# Tuning a minibinder against flavodoxin

The target was a flavodoxin from Eubacteriales: MKTLIVYATKHGFSEKCSKLLKDKFSGEVVAINIKKDTIPNLSSFDNIIIGGSIYMGKIQKEIIKFCTENLNILKNKKIGLFICGMQKDNIETTLSNSFPVDLLYHASIKEYFGGEFILKNMNVTERFIVKMVAKIKEDVSSISEENINKFTKIMNGL

The starting design was a 65-residue, three-helix minibinder: DDYAEMPRLLRFYKKKMGFPDVADLDGDEEKMNSTADKFFVKLQEAAKTDPSAKRLLELAEALAA

Modelled complex:
């Protein structure tokens, strides 16, 4: 069984989640950051996991483009989808805005892994905005180990 | 480009409402927190009638989501 993880990250949380996922899969696992790495040939993988951080109510655009451009081959694979962010409300709407409807229906699991604000990783404008809206004064990290374990069990099953 | 629009709108409304530029707050977390709270109250009030202020509020909420 060969698994590909395609992720996008702005501040590292989705990368952290991808590393946790990689450690939980049997067989060969390749994880790529779509913003830095070359996408390998998809046809050699049995499982493809796709995820990233939410921006403006949907996943980062590089992930949207990847899903749209590769939809036909992705529909022939076992697919897991994940999103990361700090707001737990509207997860279903965020998924619908982030992934093509055909991919959402095909996917074996769609999950929310949590989010974080690590202030040193943000520019001054971003820090001001998260302090203003989210009322945070210090770093916040809320990873959902339960959801990651559920996701991994389903993707490893069969 | 939402990334470019938000900094421009933020600078405009902070100046219009008499608040320091965010760059001048860097390194003073207590003043940044207090300024953020005071600015948020004024921005929320302005957003009731000003579409550009409402746009900034929406961009800020999306960034923090």
């Amino acid at each position: 069984m060969k698994t590909l993880i395609v992720y996008a990250t702005k501040h590292g949380f989705s990368e952290k989640c991808s590393k946790l996922l990689k450690d939980k899969f049997s067989g060969e696992v390749v994880a790529i950051n779509i913003k830095k790495d070359t996408i390998p040939n998809l046809s050699s993988f049995d499982n493809i996991i796709i995820g990233g951080s939410i921006y403006m109510g949907k996943i980062q655009k590089e992930i949207i483009k990847f899903c749209t451009e590769n939809l036909n081959i992705l529909k022939n694979k076992k697919i897991g989808l994940f999103i990361c962010g700090m707001q737990k409300d509207n997860i279903e709407t965020t998924l619908s805005n982030s992934f093509p409807v055909d991919l959402l229906y095909h996917a074996s699991i769609k999950e929310y892994f949590g989010g974080e604000f690590i202030l040193k990783n943000m520019n001054v404008t971003e820090r001001f905005i998260v302090k203003m809206v989210a009322k945070i004064k210090e770093d916040v990290s809320s990873i959902s180990e339960e959801n990651i374990n559920k996701f991994t069990k389903i993707m490893n099953g069969l | 480009d939402d990334y470019a629009e938000m900094p421009r709108l933020l600078r405009f409304y902070k100046k219009k409402m008499g608040f320091p530029d965010v760059a001048d707050l860097d390194g003073d977390e207590e003043k940044m927190n207090s300024t953020a709270d005071k600015f948020f109250v004024k921005l929320q009030e302005a957003a009731k009638t000003d579409p550009s202020a409402k746009r900034l509020l929406e961009l800020a909420e999306a960034l923090a989501a």

The site centred on a target helix bearing hydrophobic Phe128, Ile129 and Met132, bordered by positively charged Arg127, Lys131 and Lys135. The binder's C-terminus reached the target loops around Met56 and Met86. Below, residues numbered above 65 are the target's, and the rest are the binder's unless labelled otherwise.

All structures and changes in binding were computed, and none was confirmed by measurement.

## Trial 1

When Lys14 to Met, Pro20 to Asp, Glu61 to Arg and Ala65 to Gln were introduced into the starting design, predicted binding improved. Gln65 kept alanine's contacts with Met86 and Gln87 and added a hydrogen bond to the backbone of target Gly57. Met14 offered Phe128 an uncharged partner. Either may have helped, whereas positions 20 and 61 made little or no contact. All four mutations were carried forward as the working design.

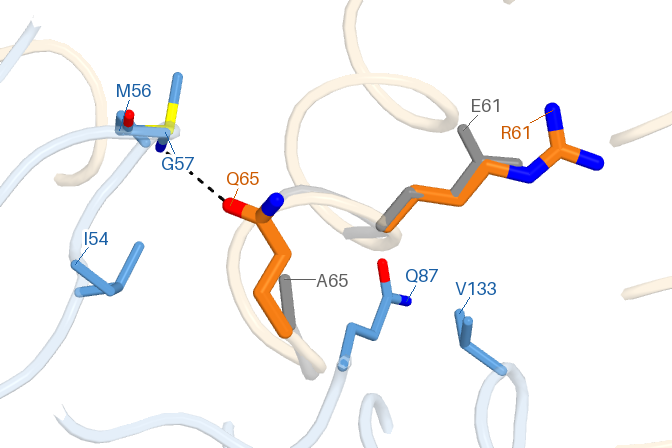
Ala65 to Gln and Glu61 to Arg near target Gly57, Gln87 and Val133, with old side chains gray, new ones orange and target residues blue. Throughout, dashed lines are the polar contacts of just the one model drawn; the text counts only contacts that most of the models share.

## Trial 2

As far as predicted binding went, combining Asn33 to Asp, Phe40 to Leu and Ser52 to Arg was neutral. Asp33 turned a hydrogen bond with Lys131 into a salt bridge, while the smaller Leu40 retained Met132 but lost Lys135. These effects may have cancelled. Position 52 lay outside the interface.

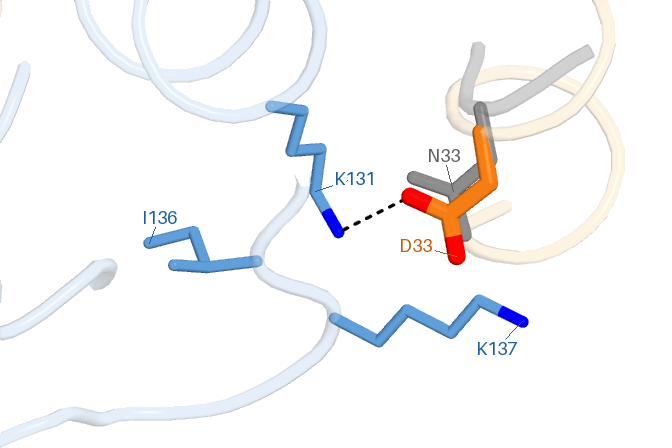
Asn33 to Asp, with target Lys131, Ile136 and Lys137.

## Trial 3

If Ala23 to Glu, Asn33 to Asp and Phe40 to Leu were made, binding would be expected to stay about the same. Asp33 and Leu40 behaved as before, and position 23 only grazed Val124 with either side chain.

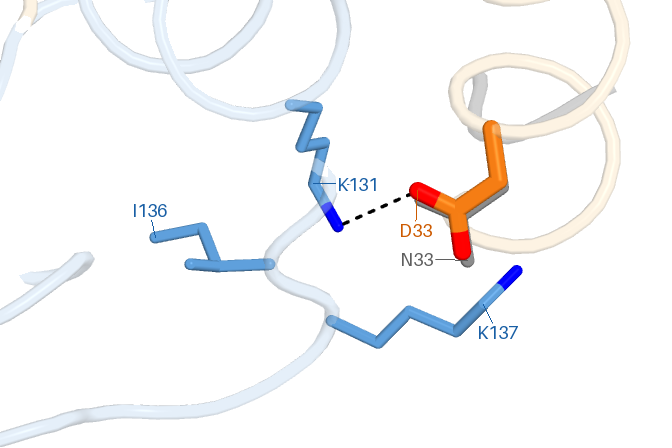
Asn33 to Asp beside target Lys131 and Lys137.

## Trial 4

Predicted affinity for the variant with Tyr3 to Met, Ala36 to Arg and Phe40 to Met went down. Met3 lost target Met56, and Met40 lost Lys135. Arg36 kept alanine's partners, but nearby Met32 and Asn33 let go of Lys131, suggesting that a long, positive side chain fitted poorly beside that lysine.

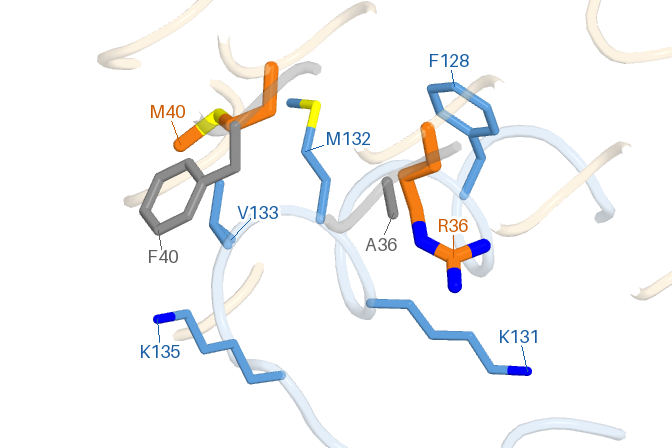
Ala36 to Arg and Phe40 to Met, with target Phe128, Lys131 and Met132.

## Trial 5

For this binder, Asp2 to Glu, Leu25 to Gln and Ala62 to Pro hindered predicted binding. Leu25 had rested against Phe128, a contact that polar glutamine did not keep. Pro62 still met target Met56, but proline lacks the amide hydrogen used in helical hydrogen bonds and may have strained helix 3.

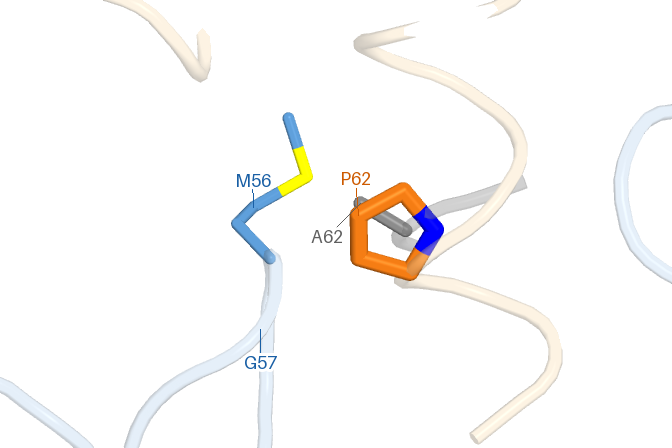
Ala62 to Pro, with target Met56 and Gly57.

## Trial 6

When Leu10 to Met, Asn33 to Ala, Phe40 to Trp and Ala60 to Pro were introduced, predicted binding weakened greatly. The binder shifted on the target. Ala33 gave up the hydrogen bond to Lys131, Pro60 left Ile129, and positions 63 to 65 each lost a contact. Disruption of helix 3 was a plausible cause, since Met10 and Trp40 still lay against the target helix.

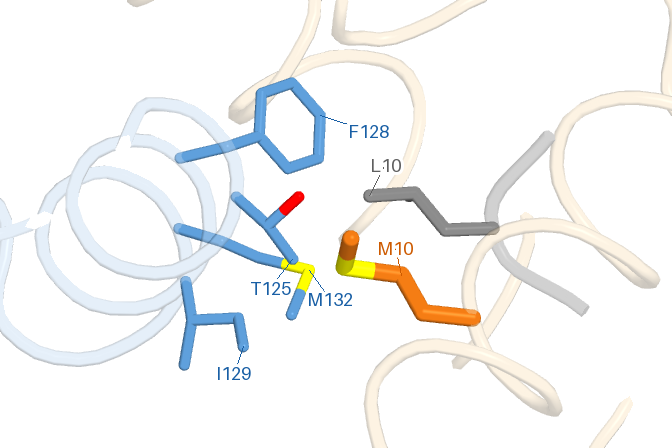
Leu10 to Met, with target Thr125, Phe128 and Ile129.

## Trial 7

For modelled binding, the combination of Asp26 to Ala, Ala36 to Ile, Arg61 to Gln and Ala64 to Trp was detrimental. Ala26 forfeited the salt bridge to Arg127, and Trp64 exchanged Val133 for Gln87, Phe117 and Ala134. Met32 again lost Lys131 alongside a larger residue 36. Lost charge pairing or added bulk could have been responsible.

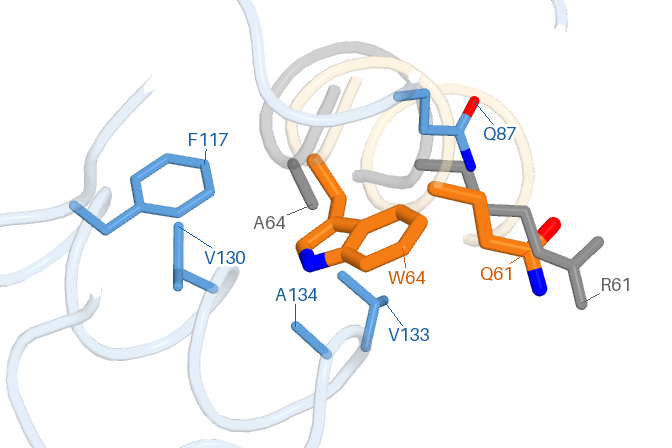
Ala64 to Trp and Arg61 to Gln, with target Gln87, Phe117 and Val133.

## Trial 8

If Phe39 to Leu, Arg61 to Glu, Ala64 to Glu and Gln65 to Glu were made, binding would be compromised, according to the prediction. Leu39 retained Phe128 and Met132. Glu64 left Val133 to bond with the backbone of Met86 and Gln87, while Glu65 moved to target Thr9, Phe13 and their neighbours. These new contacts did not explain the decline, although burying adjacent carboxylates can be costly.

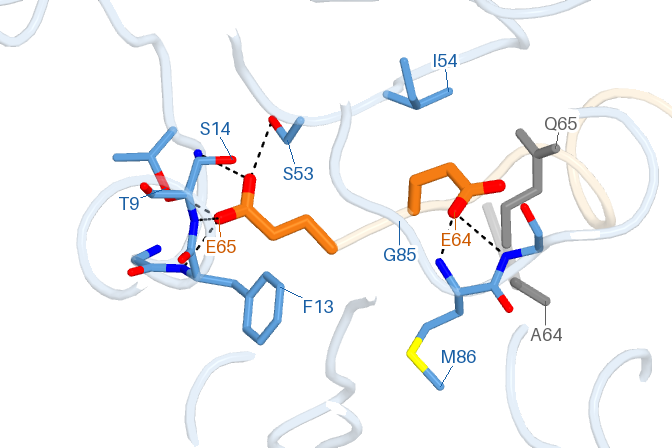
Gln65 to Glu and Ala64 to Glu near target Thr9, Phe13 and Met86, with the old binder laid onto the new pose.

## Trial 9

Predicted affinity for the variant with Asp2 to Glu, Met14 to Val and Glu29 to Asp stayed about the same. The longer Glu2 reached target Met56, and Val14 kept Phe128. The shorter Asp29 lost the salt bridge to Lys131, which was apparently dispensable or compensated for.

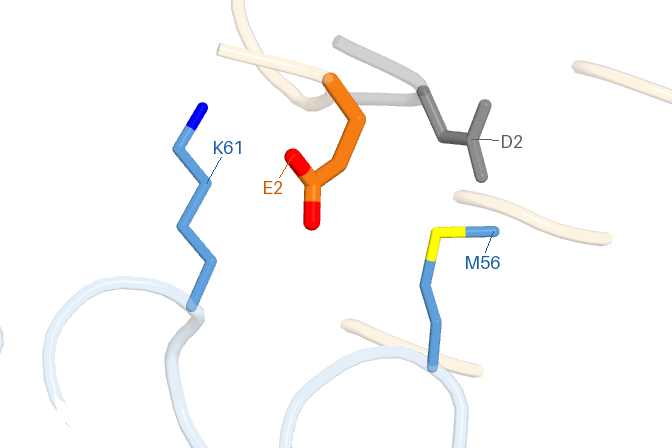
Asp2 to Glu, with target Met56 and Lys61.

## Trial 10

For this binder, Asn33 to Phe, Asp37 to Glu and Gln65 to Ala were together predicted to be binding-neutral. Phe33 traded a hydrogen bond for packing against Lys131, Lys135, Ile136 and Lys137. This perhaps offset the loss of position 37's salt bridge to Lys135 and position 65's hydrogen bond to target Gly57.

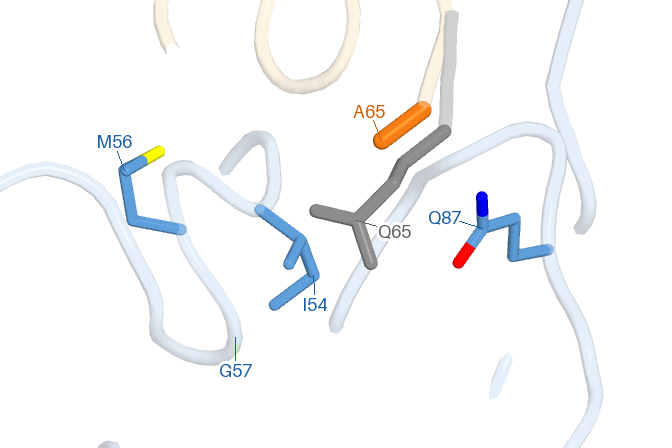
Gln65 to Ala, with target Met56, Gly57 and Gln87.

## Trial 11

When Leu25 to Arg, Glu29 to Met, Ala62 to Pro and Gln65 to Met were introduced, predicted binding fell sharply. The variant could not be placed reliably on the target, so its contacts were unknown. The replaced residues had engaged target Phe128, Lys131, Met56 and Gly57, respectively. As in trial 5, a polar residue 25 came with a proline in helix 3.

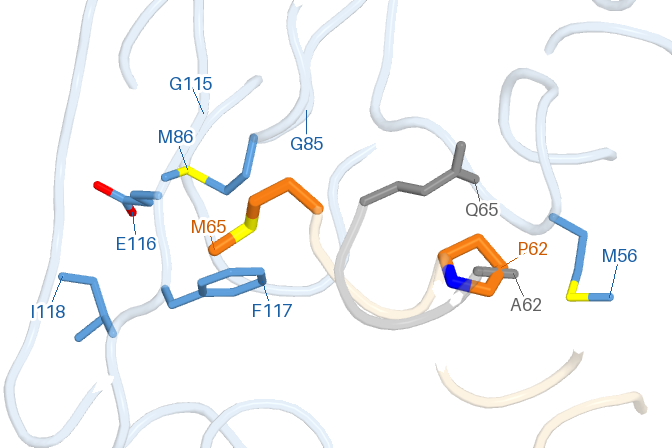
Gln65 to Met and Ala62 to Pro near target Met56, Met86 and Phe117, with the variant laid onto the earlier design's pose.

## Trial 12

As far as computed binding went, combining Leu10 to Met, Met14 to Ile and Ala36 to Ile was detrimental. All three positions kept their partners, but Met32 lost Phe128 and Lys131, and Asp37 lost its salt bridge to Lys135. Together with trials 4 and 7, this suggested that bulk at position 36 pushed neighbouring residues off the target.

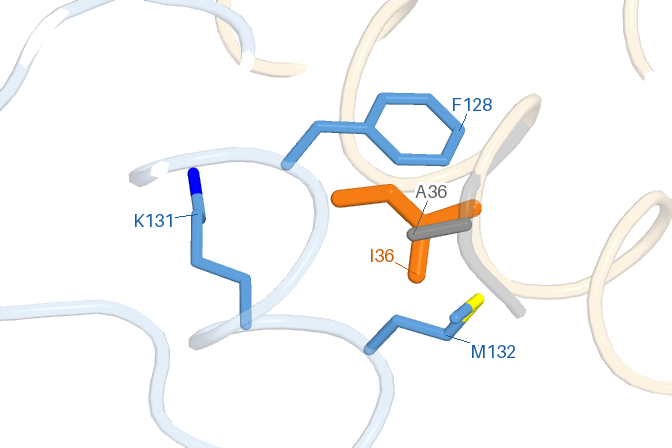
Ala36 to Ile, with target Phe128, Lys131 and Met132.

## Trial 13

If Leu10 to Gln, Val22 to Phe, Leu25 to Phe and Ala36 to Pro were made, predicted binding would be essentially untouched. Gln10 and Phe22 lost Phe128, but hydrophobic Phe25 held on to it. Pro36 kept all of alanine's contacts despite sitting in helix 2, perhaps because proline is compact.

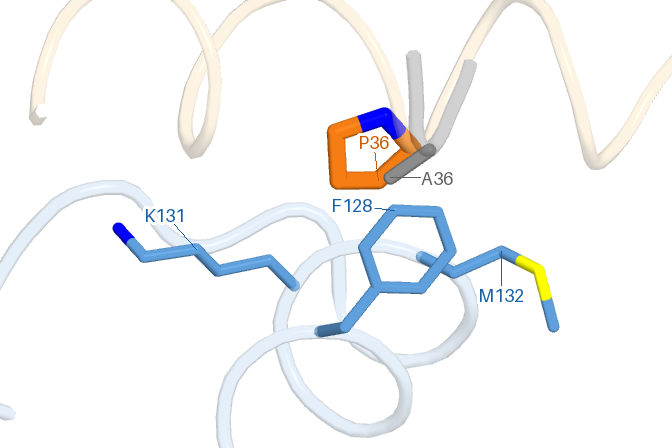
Ala36 to Pro, with target Phe128, Lys131 and Met132.

## Trial 14

Predicted affinity for the variant with Asn33 to His, Phe40 to Tyr and Gln65 to Glu went up. His33 replaced a hydrogen bond with packing against Lys131 and Lys137, and Tyr40 kept Met132 while exchanging Lys135 for Val133. Glu65 retained its bonds to target Gly57 and Met86, added others to the backbone of target Met56 and Gln87, and lay against target Ile54. Elsewhere, Asp2 gained a salt bridge to target Lys61.

A carboxylate accepts hydrogen bonds from backbone amides well, which may have suited this site. Glu65 had sat differently in trial 8, so its value probably depended on its neighbours. All three mutations entered the working design, with none isolated as the cause.

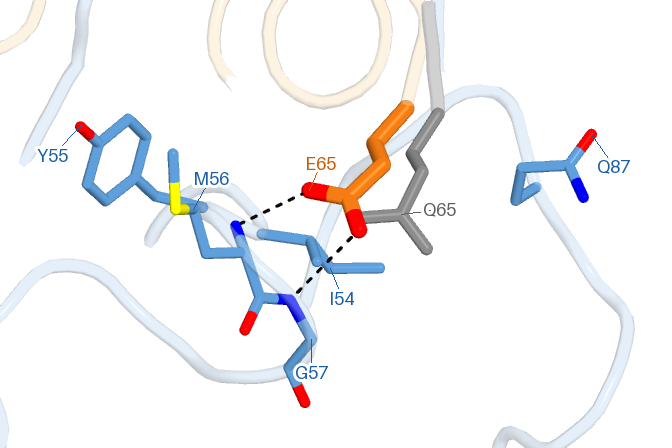
Gln65 to Glu, with target Ile54, Met56, Gly57 and Gln87.

## Trial 15

For this binder, Leu25 to Glu, Phe39 to Val and Leu43 to Ile severely hindered predicted binding. Glu25 lost Phe128, and Val39 offered Phe128 and Met132 less surface than a ring, so poorer hydrophobic cover was a likely cause. Position 43 remained marginal, while distant Asp2 lost target Tyr55 and Lys61.

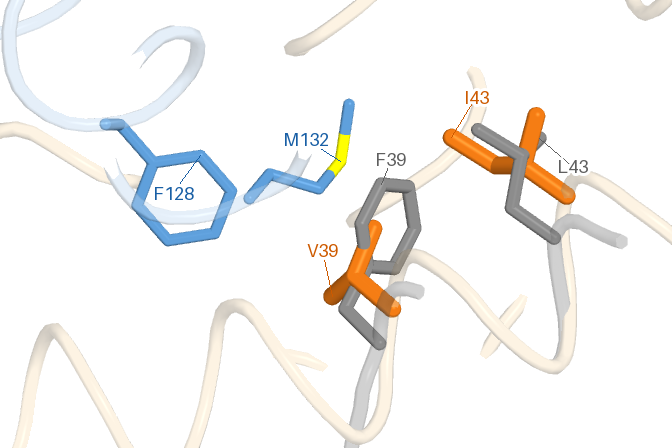
Phe39 to Val and Leu43 to Ile, with target Phe128 and Met132.

## Trial 16

When Tyr40 to Leu, Ser52 to Gly and Glu65 to Ala were introduced, predicted binding weakened greatly. Leu40 lost Val133, and Ala65 kept only its backbone bonds to Met86 and Gln87. Both residues had been tolerated separately in the previous working design, so the drop may have reflected their combination, the new background, or loosening of helix 3 by glycine.

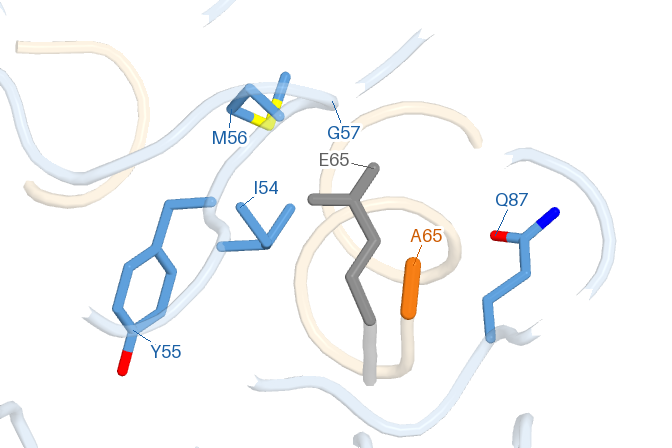
Glu65 to Ala, with target Ile54, Met56, Gly57 and Gln87.

## What the target wants from a binder

The best design came from trial 14: DDYAEMPRLLRFYMKKMGFDDVADLDGDEEKMHSTADKFYVKLQEAAKTDPSAKRLLELARALAE

It differed from the start by Met14, Asp20, His33, Tyr40, Arg61 and Glu65. It was predicted to bind far better, with a confidently modelled interface.

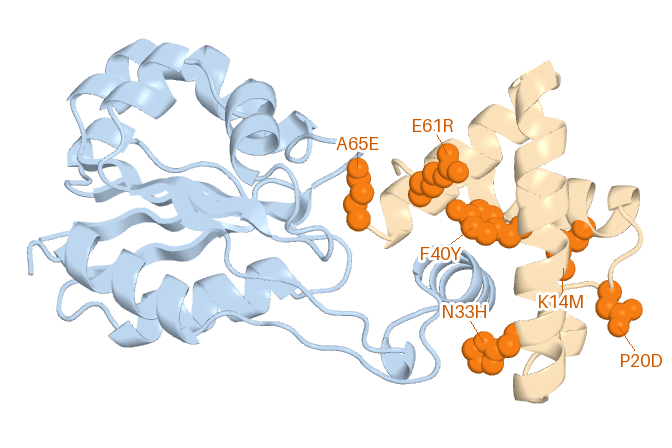
The final complex, with the target pale blue, the binder pale orange and side chains that differ from the start as orange spheres.

The predictions favored hydrophobic cover for target Phe128, Ile129 and Met132, supplied by binder positions including 10, 14, 25, 32, 36, 39 and 40. They pointed to a nonpolar residue at 25 and a compact one at 36, and the best design had aromatic rings at 39 and 40. Acidic residues at 26, 29 and 37 paired with the target's positive rim, although neutral variants lost either of the last two bridges. At the C-terminus, the favored arrangement was a small Ala64 followed by Glu65 bonding to the target's backbone.

The predictions disfavored variants with polar or charged residues at 25, bulk at 36 or 64, or proline in helix 3. Because mutations always came in groups, each of these preferences remains an inference.